# Side-chain choices for a nanobody against DCC-interacting protein 13-beta

How does one binder satisfy a surface that mixes strand backbone, oily side chains and charged helices? Burying nonpolar groups pays, but any polar group stripped of water needs a new partner. This is the problem posed by the PID domain of rat DCC-interacting protein 13-beta.

Target sequence: SLLQQMFIVRFLGSMAVKTDSTTEVIYEAMRQVLAARAIHNIFRTTESHLMVTSQTLRLIDPQTQVSRACFELTSVTQFAAHQENKRLVGFVIRVPESTGEESLSTYIFESNSEGEKICYAINLGKEIIEVQKDPEALARLMLSVPLTND

Starting nanobody: EVQLVESGGGVVQPGGSLRLSCAASGFTISEQNMYWYRQAAGIERELIASIFKDGSTAYVDSVKGRFTISRDNSENTMYLQMNSLRAEDTGLYYCTARIPRLTNSGLLVYRRYWGQGTLVTVSS

All structures and binding effects here are computed estimates that await experimental testing. Numbering is sequential along each chain, with no antibody scheme, and residues belong to the binder unless marked as the target's. Each variant is compared with the parent, the best design so far.

1. Phe52 in CDR2 rests against target Ala137, Arg140 and Leu141, and Leu108 in CDR3 against target Glu116. How would Phe52 to Arg with Leu108 to Met change the interaction? It is predicted to weaken it. Arg52 instead hydrogen-bonds to target Met142, Leu143 and Ser144, while Met108 keeps a backbone bond to target Ala81. Polar contacts may be poor compensation for aromatic packing, though neither replacement is tested alone.

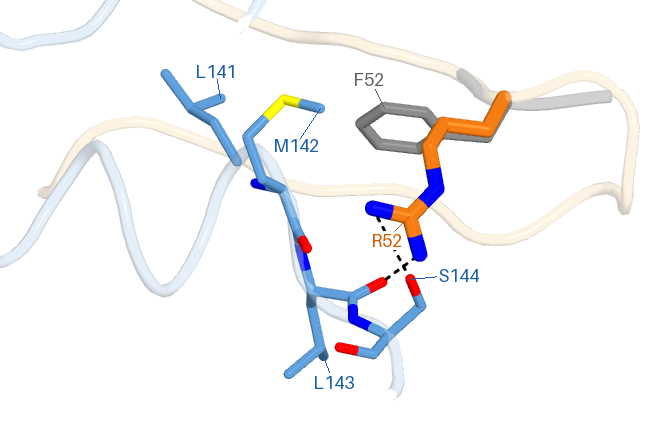
Phe52 to Arg near target residues 141–144, with the old binder overlaid on the new pose (old side chain gray, new orange, target blue). Throughout, dashed lines are the polar contacts of just the one model drawn; the text counts only contacts that most of the models share.

2. Asn33 hydrogen-bonds to target Glu127, Leu102 meets target Gln83, and Arg111 grazes target Thr23. Leu107 nestles among target Ile26, Tyr27, Met30, Ala80 and His82. What becomes of affinity with Asn33 to Arg, Leu102 to Thr, Leu107 to Tyr and Arg111 to Glu? Predicted affinity falls sharply. Arg33 gains a salt bridge, but Tyr107 loses target Ile26 and Ala80. Its ring may fit poorly, although the other replacements could contribute.

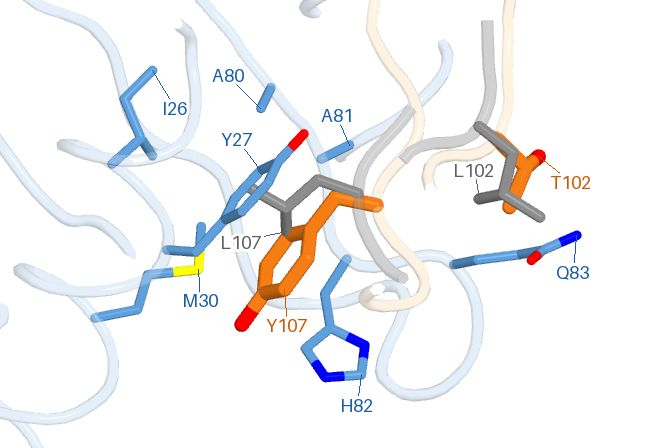
Leu107 to Tyr and Leu102 to Thr near target Tyr27, Met30 and Gln83.

3. Gln32 in CDR1 has no lasting target contact, and Arg111 only brushes target Thr23. Does binding get worse or better with Gln32 to Val and Arg111 to Gln? Better, the prediction says, and this becomes the parent. Neither residue gains a contact, so the cause is unclear, though Arg98 now leans on target Glu127.

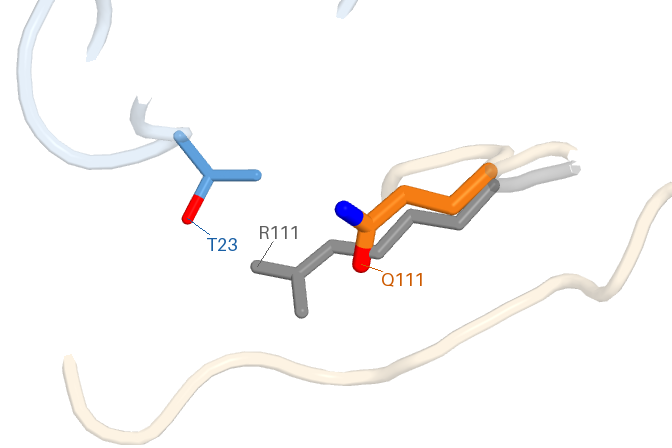
Arg111 to Gln beside target Thr23.

4. Asn33 bonds to target Glu127, Thr57 skims target Glu136 and Arg140, Ser105 meets target Glu24 and Tyr27, and Leu108 touches target Glu116. Is combining Asn33 to Lys, Thr57 to Asn, Ser105 to Tyr and Leu108 to Val a gain or a loss? A predicted loss. Lys33 lacks the hydrogen bond and the shorter Val108 misses target Glu116, which may outweigh added contacts at positions 57 and 105.

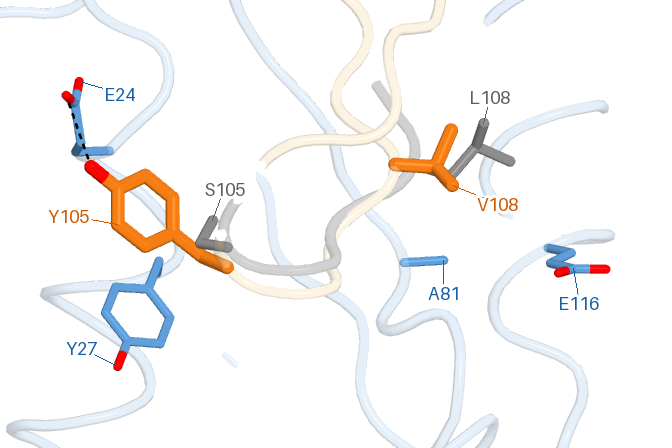
Leu108 to Val and Ser105 to Tyr near target Glu24, Tyr27, Ala81 and Glu116.

5. Ser50 scarcely reaches target Ala137, while Val109 sits against target Thr23 and Ala80. What happens if we go with Ser50 to Leu and Val109 to Tyr? Modelled binding gets much weaker. Tyr109 keeps the same partners and Leu50 makes only glancing contact, while Tyr35, Phe52 and Ala58 each lose some packing. Added bulk at either position may unsettle the fit.

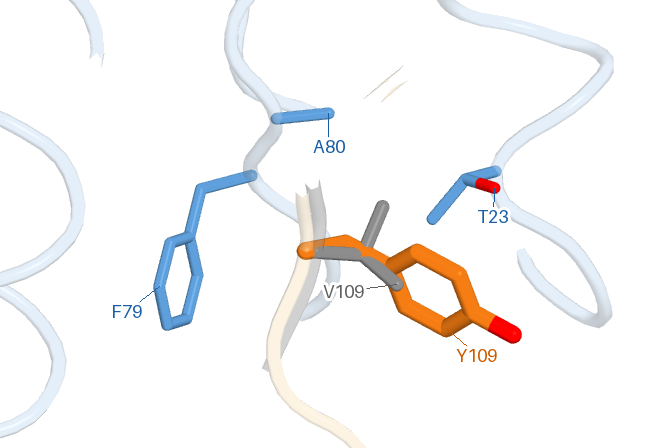
Val109 to Tyr near target Thr23, Phe79 and Ala80.

6. Asp54 has no stable target partner, Leu108 touches target Glu116, and Tyr110 covers target Phe79, Cys119, Tyr120 and Asn123. Up, down or flat: binding after Asp54 to Asn, Leu108 to Phe and Tyr110 to Ile? Slightly up, as computed, making this the parent. Ile110 keeps tyrosine's partners, and Phe108 adds packing against target Ala81, Cys119 and Tyr120. Broader nonpolar coverage may help, even as Tyr37 loses target Glu130.

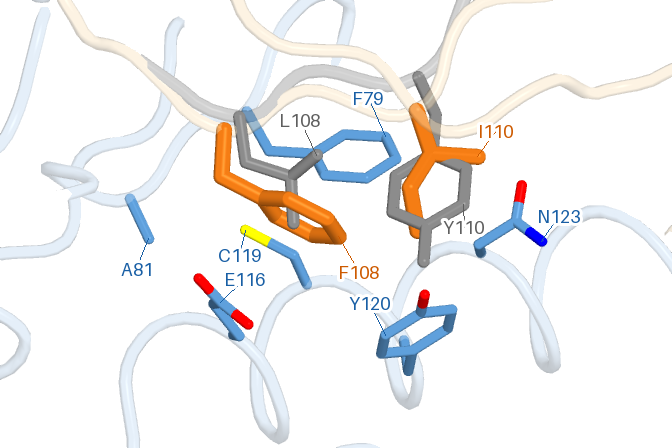
Leu108 to Phe and Tyr110 to Ile near target Phe79, Cys119 and Tyr120.

7. Thr57 makes a backbone bond to target Arg140, Ala58 touches target Glu136 and Ala137, Arg98 forms a salt bridge with target Glu130, and Ile110 covers the patch around target Phe79. How would Thr57 to Lys, Ala58 to Asn, Arg98 to His and Ile110 to Leu alter the interaction? They are expected to weaken it. Lys57 and Leu110 preserve their contacts and Asn58 adds some, but His98 trades the salt bridge for hydrogen bonds. The lost charge may matter, as may Tyr59's lost backbone bond to target Glu136.

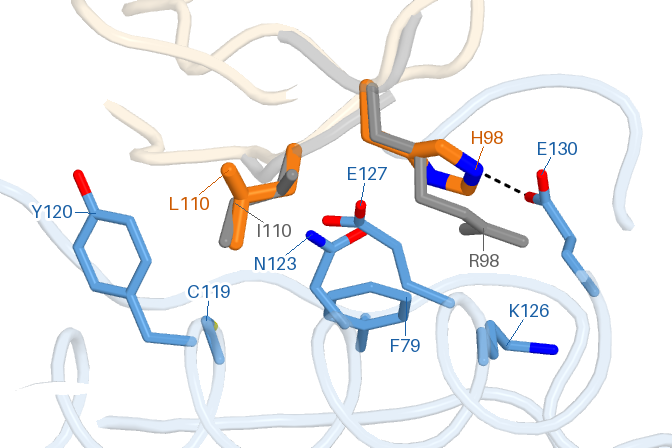
Ile110 to Leu and Arg98 to His near target Phe79, Asn123 and Glu130.

8. In CDR2, Phe52, Thr57, Ala58 and Tyr59 line the target helix from Glu136 to Leu141. How does affinity respond to Phe52 to Tyr, Thr57 to Gln, Ala58 to His and Tyr59 to Asn? Predicted affinity holds steady, so the parent stays. Tyr52 retains aromatic packing and His58 bonds to target Asp134, while Asn59 loses contact. Gains and losses plausibly cancel.

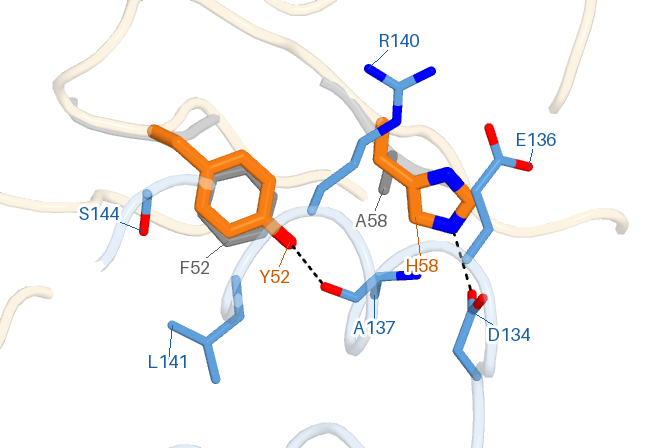
Phe52 to Tyr and Ala58 to His near target Asp134, Ala137 and Arg140.

9. Phe108 and Ile110 share target Cys119 and Tyr120, while Gln111 grazes target Thr23 and Gln78. Is binding worse or better with Phe108 to Leu, Ile110 to Tyr and Gln111 to Ser? Most likely neither, by prediction. Leu108 covers less surface and Ser111 loses contact, but Tyr37 regains target Glu130. The two pairings at 108 and 110 therefore seem close in value.

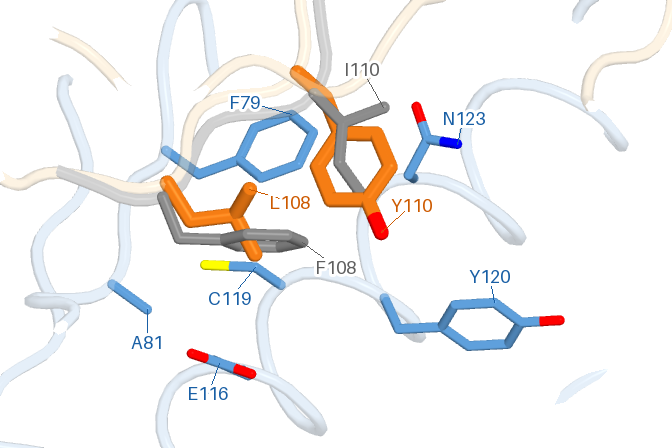
Phe108 to Leu and Ile110 to Tyr near target Phe79, Cys119 and Tyr120.

10. Lys53 and Arg101 lack steady target partners, Leu102 touches target Gln83, and Gln111 sits at the fringe. Do Lys53 to Thr, Arg101 to His, Leu102 to Thr and Gln111 to Asp bring a gain or a loss? Seemingly a wash in the model. Thr102 adds a hydrogen bond to target Gln83, Thr53 brushes target Ser144, and the others make no lasting contact. An exposed hydrogen bond may merely replace one to water.

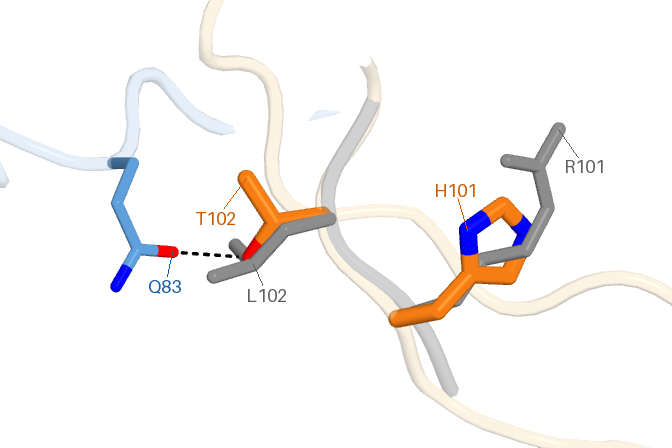
Leu102 to Thr and Arg101 to His with target Gln83.

11. Ile99 makes no persistent target contact, and Leu102 still meets target Gln83. What happens with Ile99 to Val and Leu102 to Thr? Predicted binding is roughly unchanged. Thr102 keeps that contact, suggesting that this target loop does not need a large nonpolar partner.

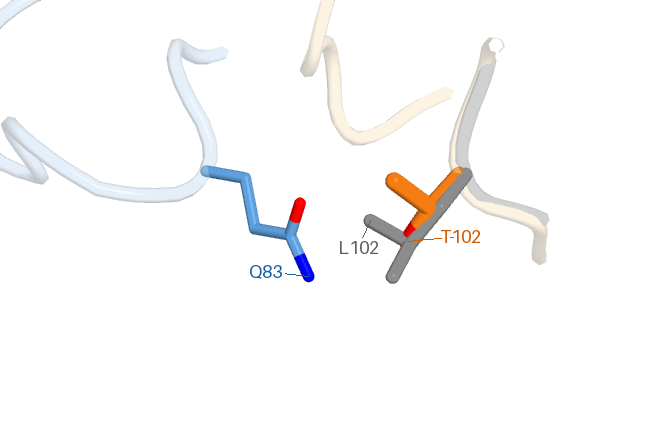
Leu102 to Thr beside target Gln83.

12. With Lys53 unengaged and Leu102 against target Gln83, is binding up, down or flat after Lys53 to Thr and Leu102 to Ile? Flat, as modelled. Thr53 just reaches target Ser144 and Ile102 keeps leucine's partner, so both positions appear tolerant.

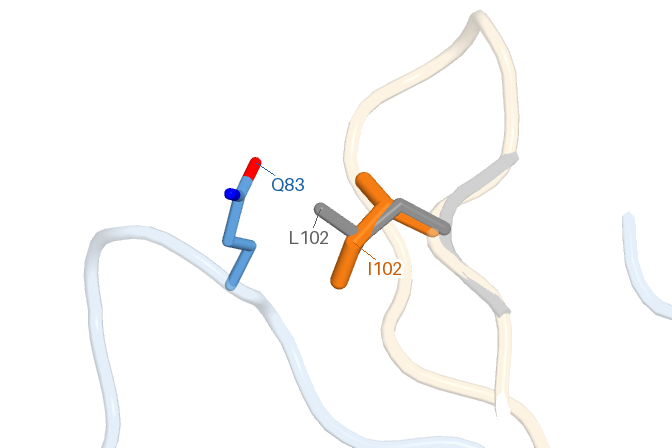
Leu102 to Ile beside target Gln83.

13. Ala58 touches target Glu136 and Ala137, Arg98 pairs with target Glu130, and Leu107 sits among target Thr23, Tyr27, Met30 and Ala80. How would Ala58 to Lys, Arg98 to Glu and Leu107 to Ser change the interaction? They are predicted to weaken it greatly. No reliable bound arrangement emerges, so the new contacts are unknown. Charge repulsion at 98 and lost nonpolar burial at 107 are plausible causes.

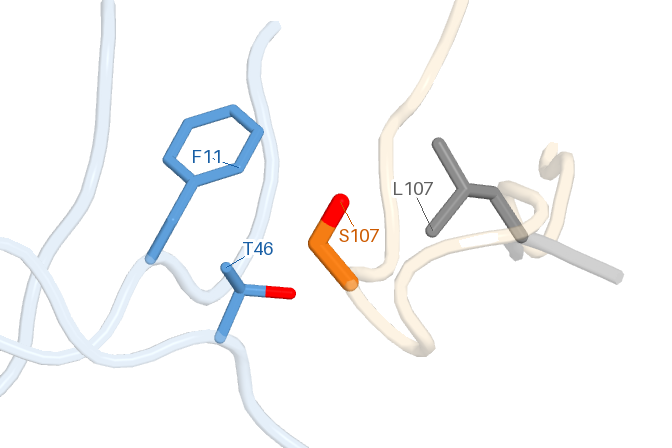
Leu107 to Ser with target Phe11 and Thr46, the old binder overlaid on the new pose.

14. Arg112 forms a salt bridge with target Glu130, Leu102 meets target Gln83, and Lys53 and Arg101 remain unengaged. What change in affinity follows Lys53 to Thr, Arg101 to His, Leu102 to Thr and Arg112 to Lys? Predicted affinity rises, and all four are kept. Lys112 retains the salt bridge and also packs against that glutamate. The other three appear in the neutral variant 10, which points toward Lys112, although Asp111 there clouds the comparison.

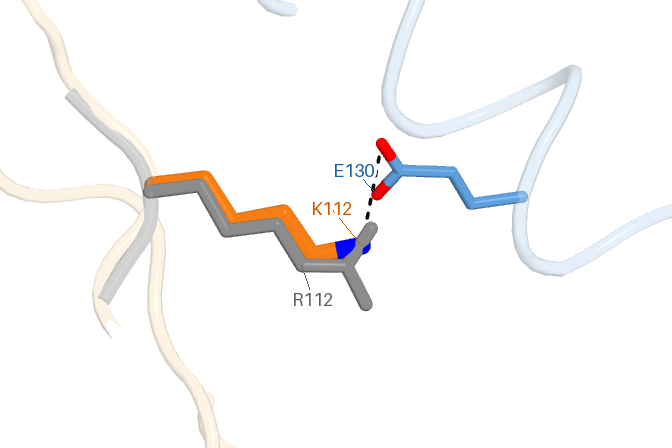
Arg112 to Lys beside target Glu130.

Variant 14 is the best overall, with predicted binding far better than the start. It carries Val32, Thr53, Asn54, His101, Thr102, Phe108, Ile110, Gln111 and Lys112.

Final sequence: EVQLVESGGGVVQPGGSLRLSCAASGFTISEVNMYWYRQAAGIERELIASIFTNGSTAYVDSVKGRFTISRDNSENTMYLQMNSLRAEDTGLYYCTARIPHTTNSGLFVIQKYWGQGTLVTVSS

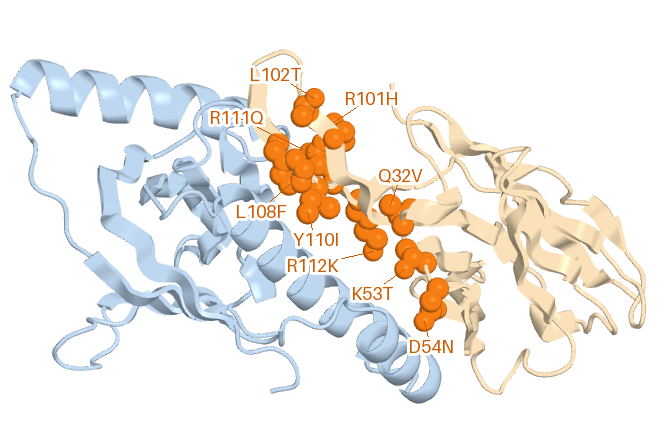
The final complex, with the target pale blue, the binder pale orange and side chains differing from the start as orange spheres.

The predictions favor a CDR3 that makes backbone bonds from positions 106 and 108 to target Gln83 and Ala81 and packs side chains around them: leucine at 107, compact valine at 109, and Phe108 with Ile110 or, nearly equally, Leu108 with Tyr110. They also favor positive charges at 98 and 112 facing target Glu130, asparagine at 33 for target Glu127, and an aromatic ring at 52 against target Arg140 and Leu141. Positions 53, 101 and 102 allow variety. The choices to avoid, each seen only alongside other replacements, are long cations at 33 or 52, extra bulk at 50 or 109, tyrosine or serine at 107, and loss of the positive charge at 98.